Changing a nanobody against a YmaF family protein

The target is a YmaF family protein from Heliobacterium mobile, possibly a single domain of it. Its site spans strands bearing exposed phenylalanines and valines, bordered by loops with both hydrophobic and charged side chains.

Target sequence: MSMLHTHRFSFLTNRAKNHRHRMSGFTTYKADVPGHRHVFFGSTTLSLDHVHFFTNVTGPPVRVRGGEHFHRMRGRTSFILGHSHAYNGRSQLDRDLPTIR

Starting nanobody: QVQLVESGGGLVQAGGSLRLSCAASESSLSTFATGWFRQAPGPEREFVATINVPGDRIYYRNSVKGRFTISRDNAKNTVYLQMNNMKPEDTAVYYCAAQVIHDVEEGRASLYWGQGTQVTVSS

Predicted starting complex, target first:
């Protein structure tokens, strides 16, 4: 049976038009196989009276001591209200949430 | 292809209420967030409200908090904007927007906009 896992994430976008938004949520579930990637999506927090949407694919797993891993999360939010925000964050480790089948 | 259709616009007197609807043509799995935006003549389009599919993450622009309520009927694949205590400043074309995932495996999504519905608040 395959064990599927997810990652929590919470980080700020880069600044654009003198403000930032927080991106947070959980990635899709995937099996922990070499080179796997997760999809993440959602809406940002409210900042300066608006939000943005985001959808992207993580980088491959980055292994840490003990065999757990995280994924880099890079991209740009939706272009809404004349701008978008770049982001360059990372997920939390896979150990922080239970697996599912 | 996803199509968004707004309805419920019209003329209302200040202090009145209107309810806008945004119906999506396809699967609820393809839509993960829906929002309302508005545009008055001249100014840039502005954010009004957003709701995610589970309905547990809702945001409003400050000027409509306490007066407008966004809600979602997943069975009908429809998002509503209840607008109470309306003011002349709320006069605008209201657009719904939805972020739709086309490819879950590759994380591809597009932002779709409806055609707009006119809301006019007379004093």
């Amino acid at each position: 049976m395959s064990m599927l896992h997810t990652h929590r994430f919470s980080f700020l976008t880069n600044r654009a038009k003198n403000h930032r938004h927080r991106m947070s949520g959980f990635t899709t579930y995937k099996a922990d196989v070499p080179g796997h990637r997760h999809v993440f999506f959602g809406s940002t927090t409210l900042s300066l009276d608006h939000v943005h949407f985001f959808t992207n694919v993580t980088g491959p797993p980055v292994r840490v001591r003990g065999g757990e891993h995280f994924h880099r999360m890079r991209g740009r939010t939706s272009f809404i209200l004349g701008h978008s925000h770049a982001y360059n964050g990372r997920s939390q480790l896979d150990r922080d949430l239970p697996t599912i089948r | 292809q996803v199509q968004l259709v707004e309805s419920g616009g019209g003329l209302v007197q200040a202090g009145g209420s209107l309810r806008l609807s945004c119906a999506a043509s396809e699967s609820s799995l393809s839509t993960f967030a829906t929002g309302w935006f508005r545009q008055a003549p001249g100014p840039e389009r502005e954010f009004v409200a957003t709701i995610n599919v589970p309905g547990d993450r809702i945001y409003y622009r400050n000027s409509v908090k306490g007066r407008f309520t966004i809600s979602r009927d997943n069975a009908k694949n429809t998002v509503y904007l209840q607008m109470n205590n309306m003011k002349p400043e709320d006069t605008a074309v209201y657009y719904c927007a939805a972020q739709v995932i086309h490819d879950v495996e590759e994380g591809r999504a597009s932002l779709y906009w409806g055609q707009g519905t006119q809301v006019t608040v007379s004093s």

All structures were predicted, and the outcomes were computed from them rather than measured. Numbering is sequential along each chain. Changes always refer to the binder, and the starting nanobody was the initial running best.

The first variant was Q99→L/A109→Y, in CDR3. Q99 had rested on target F53 and hydrogen-bonded to target T55, which A109 also contacted. The variant was predicted to be a weaker binder than the running best. Both new residues met target T55, but leucine cannot hydrogen-bond through its side chain, which may have contributed.

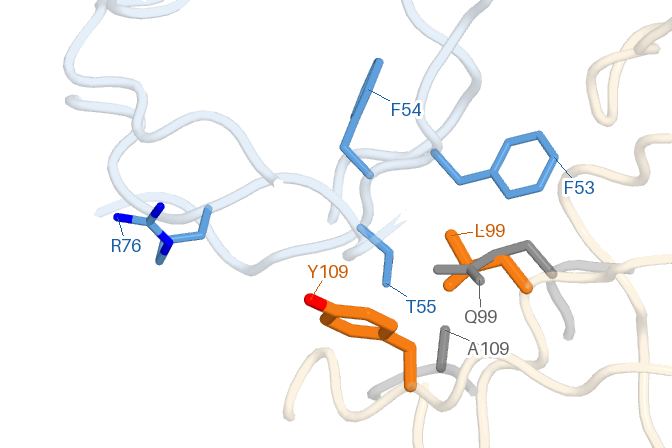
Q99→L/A109→Y near target F53 and T55, with old side chains gray, new ones orange and target residues blue. In every panel, a dashed line is a polar contact in that particular model; the text goes by what most predictions agree on, which may be fewer bonds.

In I101→L/G107→L, the isoleucine had lain against target F41 and T55, while the glycine had grazed target V39 and T55 to V57. The computed result was parity with the running best. L101 kept only target F41, while L107 reached target V39 and V57, so gains and losses may have cancelled. Binder L111 also lost target I80.

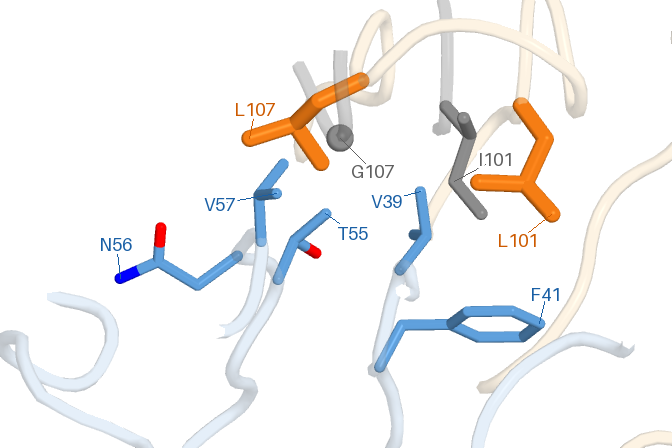
I101→L/G107→L near target V39, F41, T55 and V57.

T50→I/R57→Y/Y59→K altered CDR2. T50 had contacted target V51, R57 had hydrogen-bonded to target S24 and S43, and Y59 had covered target T45, L46 and V51. In silico, affinity fell sharply. I50 added target F53 and Y57 bonded to the target T44 backbone instead, but K59 made no lasting contact. Uncovering that largely nonpolar patch was a plausible cost.

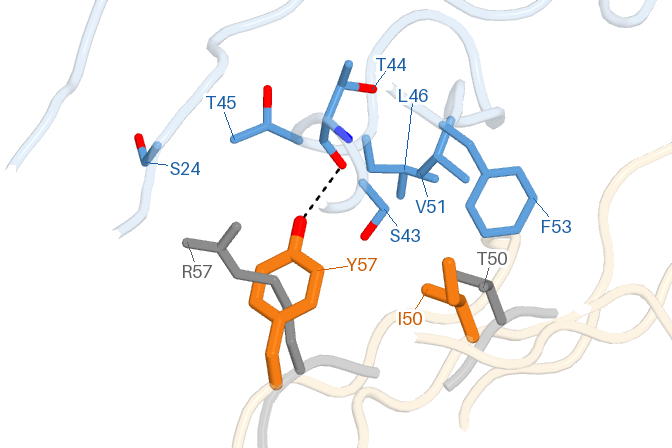
T50→I/R57→Y near target S24, S43, T44, V51 and F53.

Y59→H/G107→L replaced the same tyrosine and the lightly contacting glycine. Modelling placed it below the running best. H59 kept the tyrosine's partners, L107 met target V39 and V57, and binder L111 lost target I80. Since G107→L had been tolerated beside I101→L, suspicion fell on histidine's smaller, more polar ring.

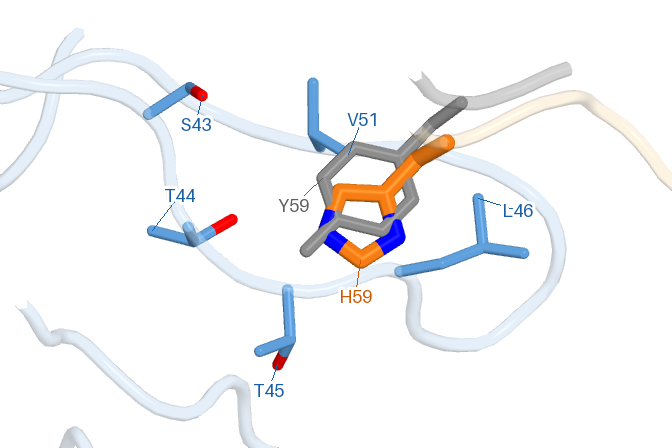
Y59→H near target T45, L46 and V51.

I101→V/E106→Y changed the isoleucine on target F41 and T55 and a glutamate at the edge of target V57. The variant was predicted to be an equally effective binder. V101 merely brushed target T55, and Y106 remained peripheral, suggesting that the contact between I101 and target F41 was dispensable.

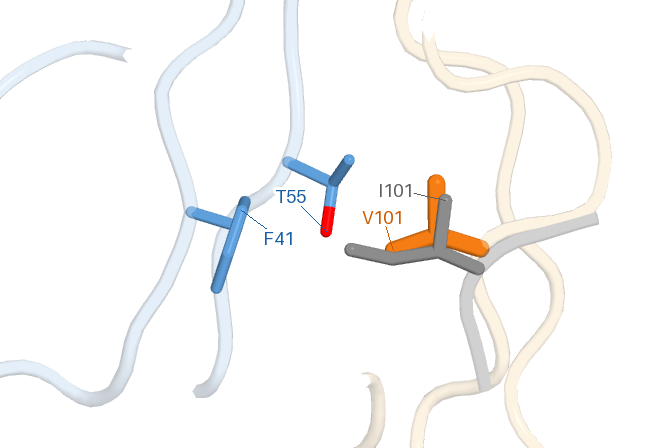
I101→V near target F41 and T55.

In A109→N/L111→V, the alanine had touched target T55 and the leucine had bridged target F53 and I80. The computed result was a loss relative to the running best. N109 gained a hydrogen bond to the target T55 backbone, but V111 traded both hydrophobic partners for target S78, which probably outweighed it.

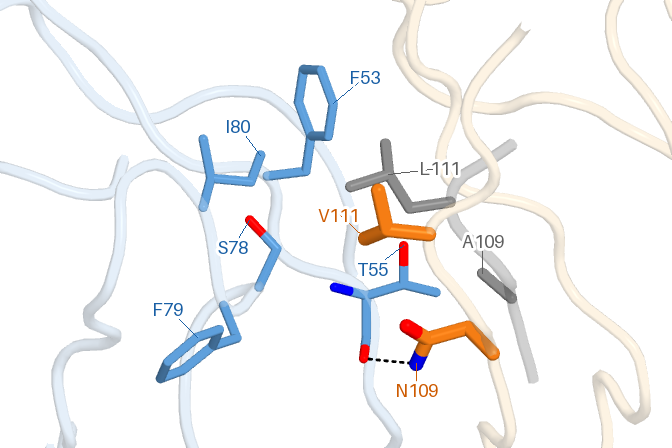
A109→N/L111→V near target F53, T55, S78 and I80.

V104→I/A109→F enlarged a valine that skimmed target V39 and the alanine on target T55. In silico, affinity was about unchanged. I104 reached target T28, while F109 found no new partner. A ring could apparently fit at 109, with no evident benefit.

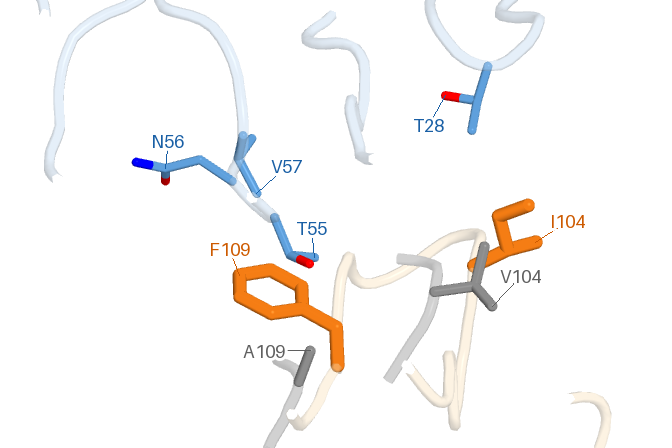
V104→I/A109→F near target T28 and T55.

Y59→F/G107→T removed the hydroxyl from the tyrosine over target T45, L46 and V51, and enlarged the glycine near target V39. Modelling placed it below the running best. F59 kept the same partners and T107 made only glancing contact, so the contacts did not explain the loss.

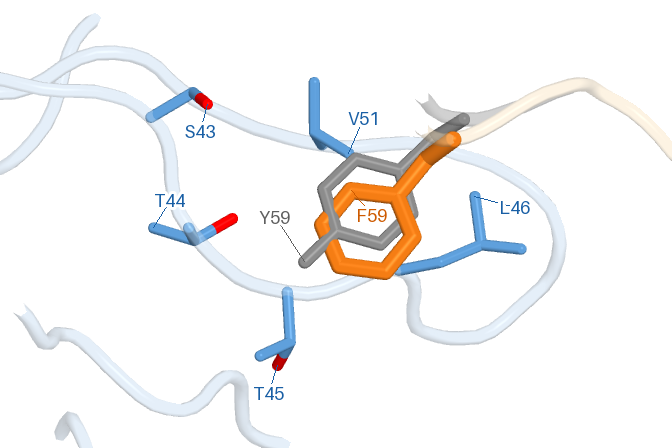
Y59→F near target T45, L46 and V51.

Y59→W/G107→K/L111→E changed those two positions along with the leucine on target F53 and I80. The variant was predicted to be a much weaker binder. W59 retained the tyrosine's partners, K107 had no stable contact, and E111 kept only target F53. A carboxylate beside that nonpolar surface was probably costly.

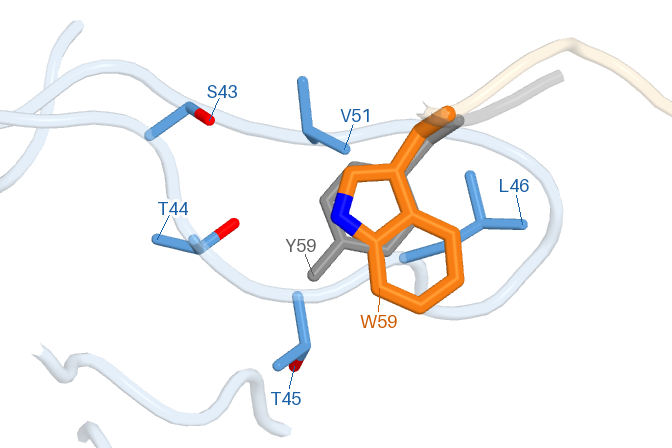
Y59→W near target T45, L46 and V51.

F32→L/Y59→Q/G107→T replaced the CDR1 phenylalanine on target F41, the tyrosine over target T45, L46 and V51, and the glycine near target V39. The computed result was a loss. L32 held its contact and T107 met target V39 and V57. Q59 hydrogen-bonded to the target backbone at T44 and L46 but no longer covered L46 or V51, perhaps a poor exchange.

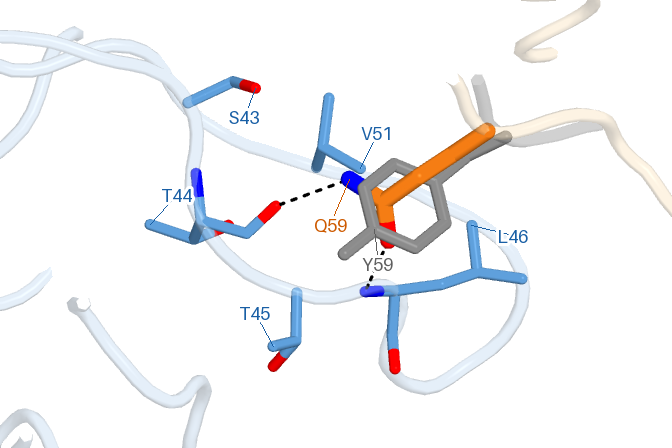
Y59→Q near target T44, T45, L46 and V51.

A109→Y/L111→Y put rings in place of the alanine on target T55 and the leucine on target F53 and I80. In silico, affinity dropped steeply. Y109 still met target T55, while Y111 kept target F53 but exchanged I80 for S78. Two large rings so close together may have fitted poorly.

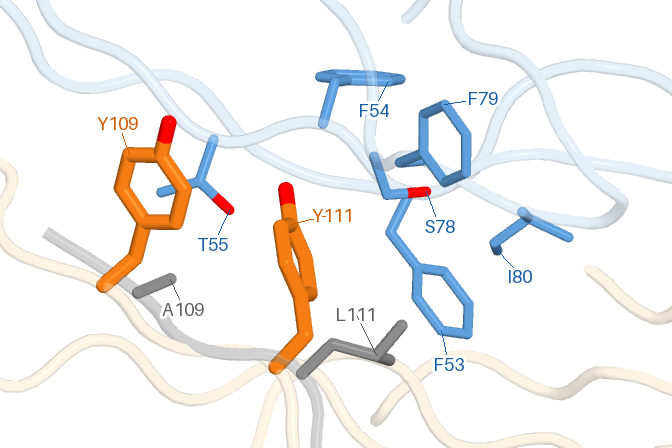
A109→Y/L111→Y near target F53, T55, S78 and I80.

In A33→N/V104→L, the CDR1 alanine had contacted target F53 and the valine had skimmed target V39. Modelling placed the variant above the running best, and both changes were carried forward. N33 kept target F53 and extended to G42 and S43, while L104 stayed peripheral. Asparagine probably filled space beside those small residues, though it was never tried alone.

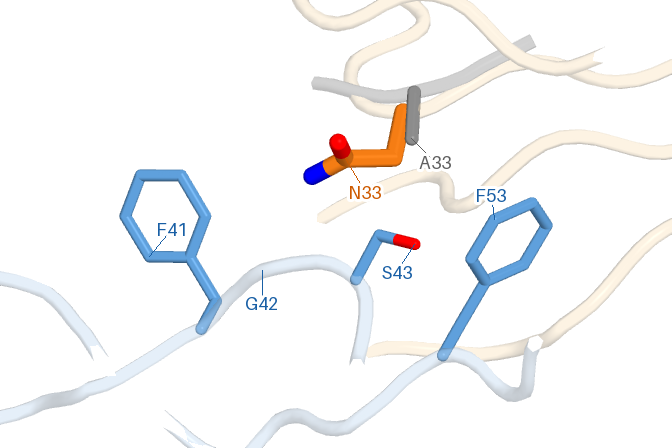
A33→N near target G42, S43 and F53.

L29→Y/E106→T/A109→G changed a leucine with no persistent contact, the glutamate bordering target V57 and the alanine on target T55. The variant was predicted to be a stronger binder and became the running best. Y29 made no lasting contact, and T106 and G109 touched only lightly. Binder G107, however, gained a backbone hydrogen bond to target T55 as binder Q99 lost its bond to that residue. Smaller side chains may have let CDR3 settle differently.

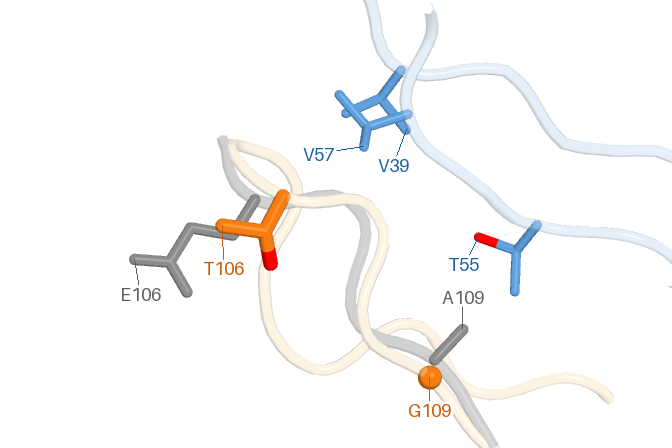
E106→T/A109→G near target V39, T55 and V57.

In R57→Q/H102→Y/E105→D, the arginine had hydrogen-bonded to target S24, the histidine had lacked a stable partner, and the glutamate had formed a salt bridge with target K30. The computed result was parity. D105 preserved the bridge, Y102 found no partner, and Q57 only grazed target S43. The arginine's bonds thus seemed expendable, although a new contact between binder L104 and target F41 may have compensated.

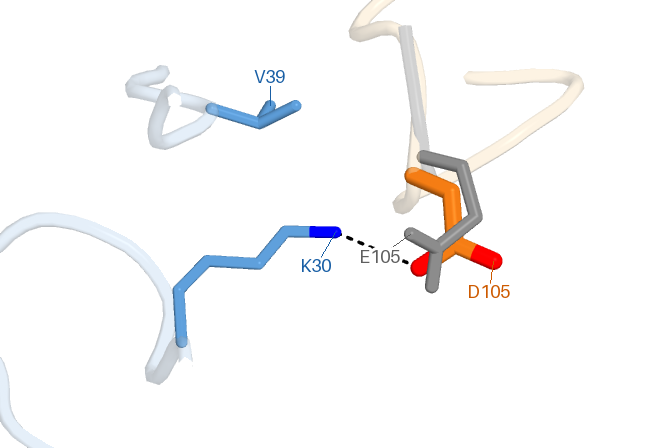
E105→D near target K30 and V39.

R57→L/Y59→I/L104→S replaced that arginine, the tyrosine over target T45, L46 and V51, and the leucine bordering target V39 and F41. In silico, affinity fell. L57 had no lasting contact, I59 lost target T45, and S104 only brushed target V39. Neighboring contacts loosened too, suggesting an accumulation of small losses.

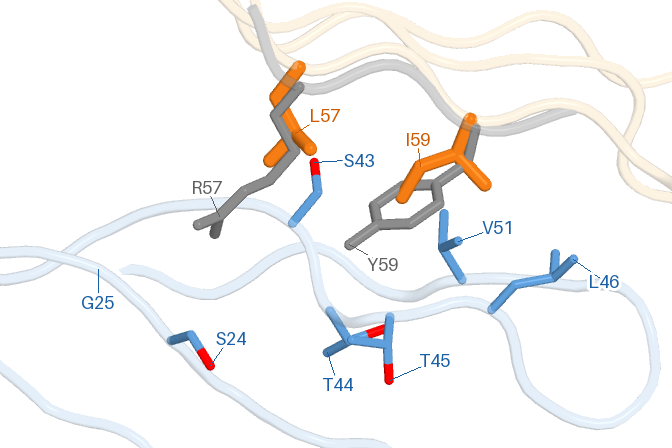
R57→L/Y59→I near target S24, T45, L46 and V51.

T34→V/A97→W/G107→S changed two residues at the fringe of target F53 and the glycine bonded to target T55. Modelling placed it far below the running best. V34 lost contact, and S107 met target V39 and N56 without the backbone bond. W97 reached target F53, but binder N33 lost it, and the framework lost target L81. The bulky tryptophan may have displaced its neighbors.

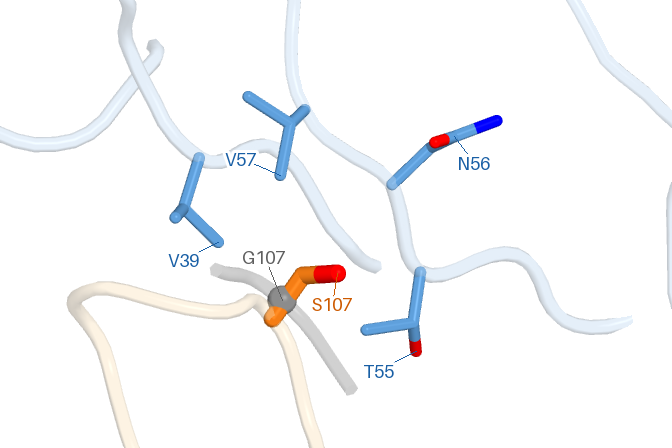
G107→S near target V39, T55 and N56.

Y59→R/L104→S/G107→M replaced the tyrosine over target T45, L46 and V51, the leucine near target V39, and the same glycine. The variant was predicted to be a far weaker binder. R59 bonded to the target T44 backbone but abandoned L46 and V51, while S104 stayed peripheral and M107 met target V39. The bond to target T55 and the salt bridge to target K30 both vanished, so the damage was probably shared between CDR2 and CDR3.

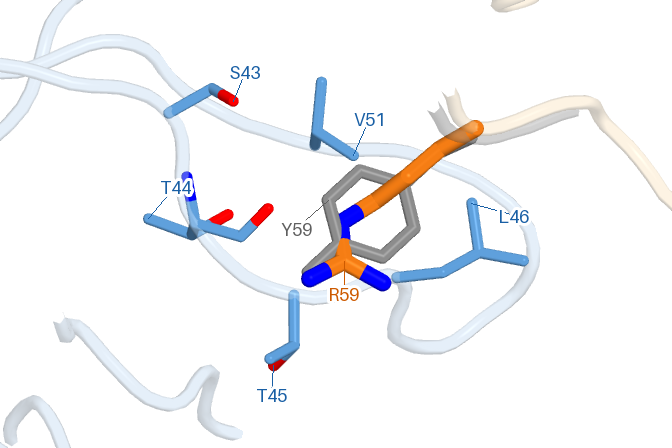
Y59→R near target T44, T45, L46 and V51.

In T50→Q/Y59→N, both old residues had contacted target V51, and the tyrosine also target T45 and L46. The computed result was parity. N59 kept target L46 and V51, while Q50 held target V51, reached F53 and hydrogen-bonded to S43. The longer glutamine may have made up for the missing ring.

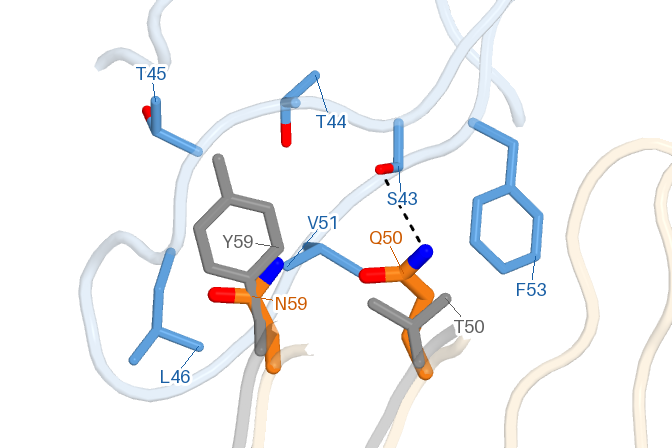
T50→Q/Y59→N near target S43, L46, V51 and F53.

The best design overall was L29→Y/A33→N/V104→L/E106→T/A109→G. It was predicted to bind better than the start, with a confidently modelled interface.

Final nanobody: QVQLVESGGGLVQAGGSLRLSCAASESSYSTFNTGWFRQAPGPEREFVATINVPGDRIYYRNSVKGRFTISRDNAKNTVYLQMNNMKPEDTAVYYCAAQVIHDLETGRGSLYWGQGTQVTVSS

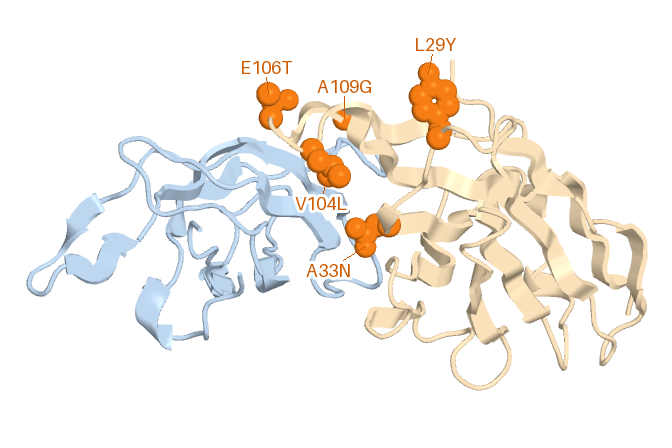
The final complex, with the target pale blue, the binder pale orange and side chains that differ from the start as orange spheres.

The predictions favor a binder that covers this target's hydrophobic patches with well-fitted side chains. Framework F47 and CDR2 Y59 covered target L46 and V51, framework F37 and CDR3 L111 met target I80, and F32 lay on target F41. Tyrosine was the safest choice at 59, matched only by asparagine paired with Q50. Leucine was preferred at 111, where every variant with a replacement fared worse.

Around target G42, F53 and T55, the predictions favor asparagine at binder position 33, glutamine at 99, and a compact CDR3 with T106, G109 and a glycine at 107 whose backbone can hydrogen-bond, though these preferences came from combined changes. At the edges, an acidic residue at 105 suited target K30, and binder R61 paired with target D49. Positions 57 and 101 were more forgiving. The predictions argue against positive charge at 59, charge or a ring at 111, tryptophan at 97, and giving up hydrophobic coverage merely to gain a hydrogen bond.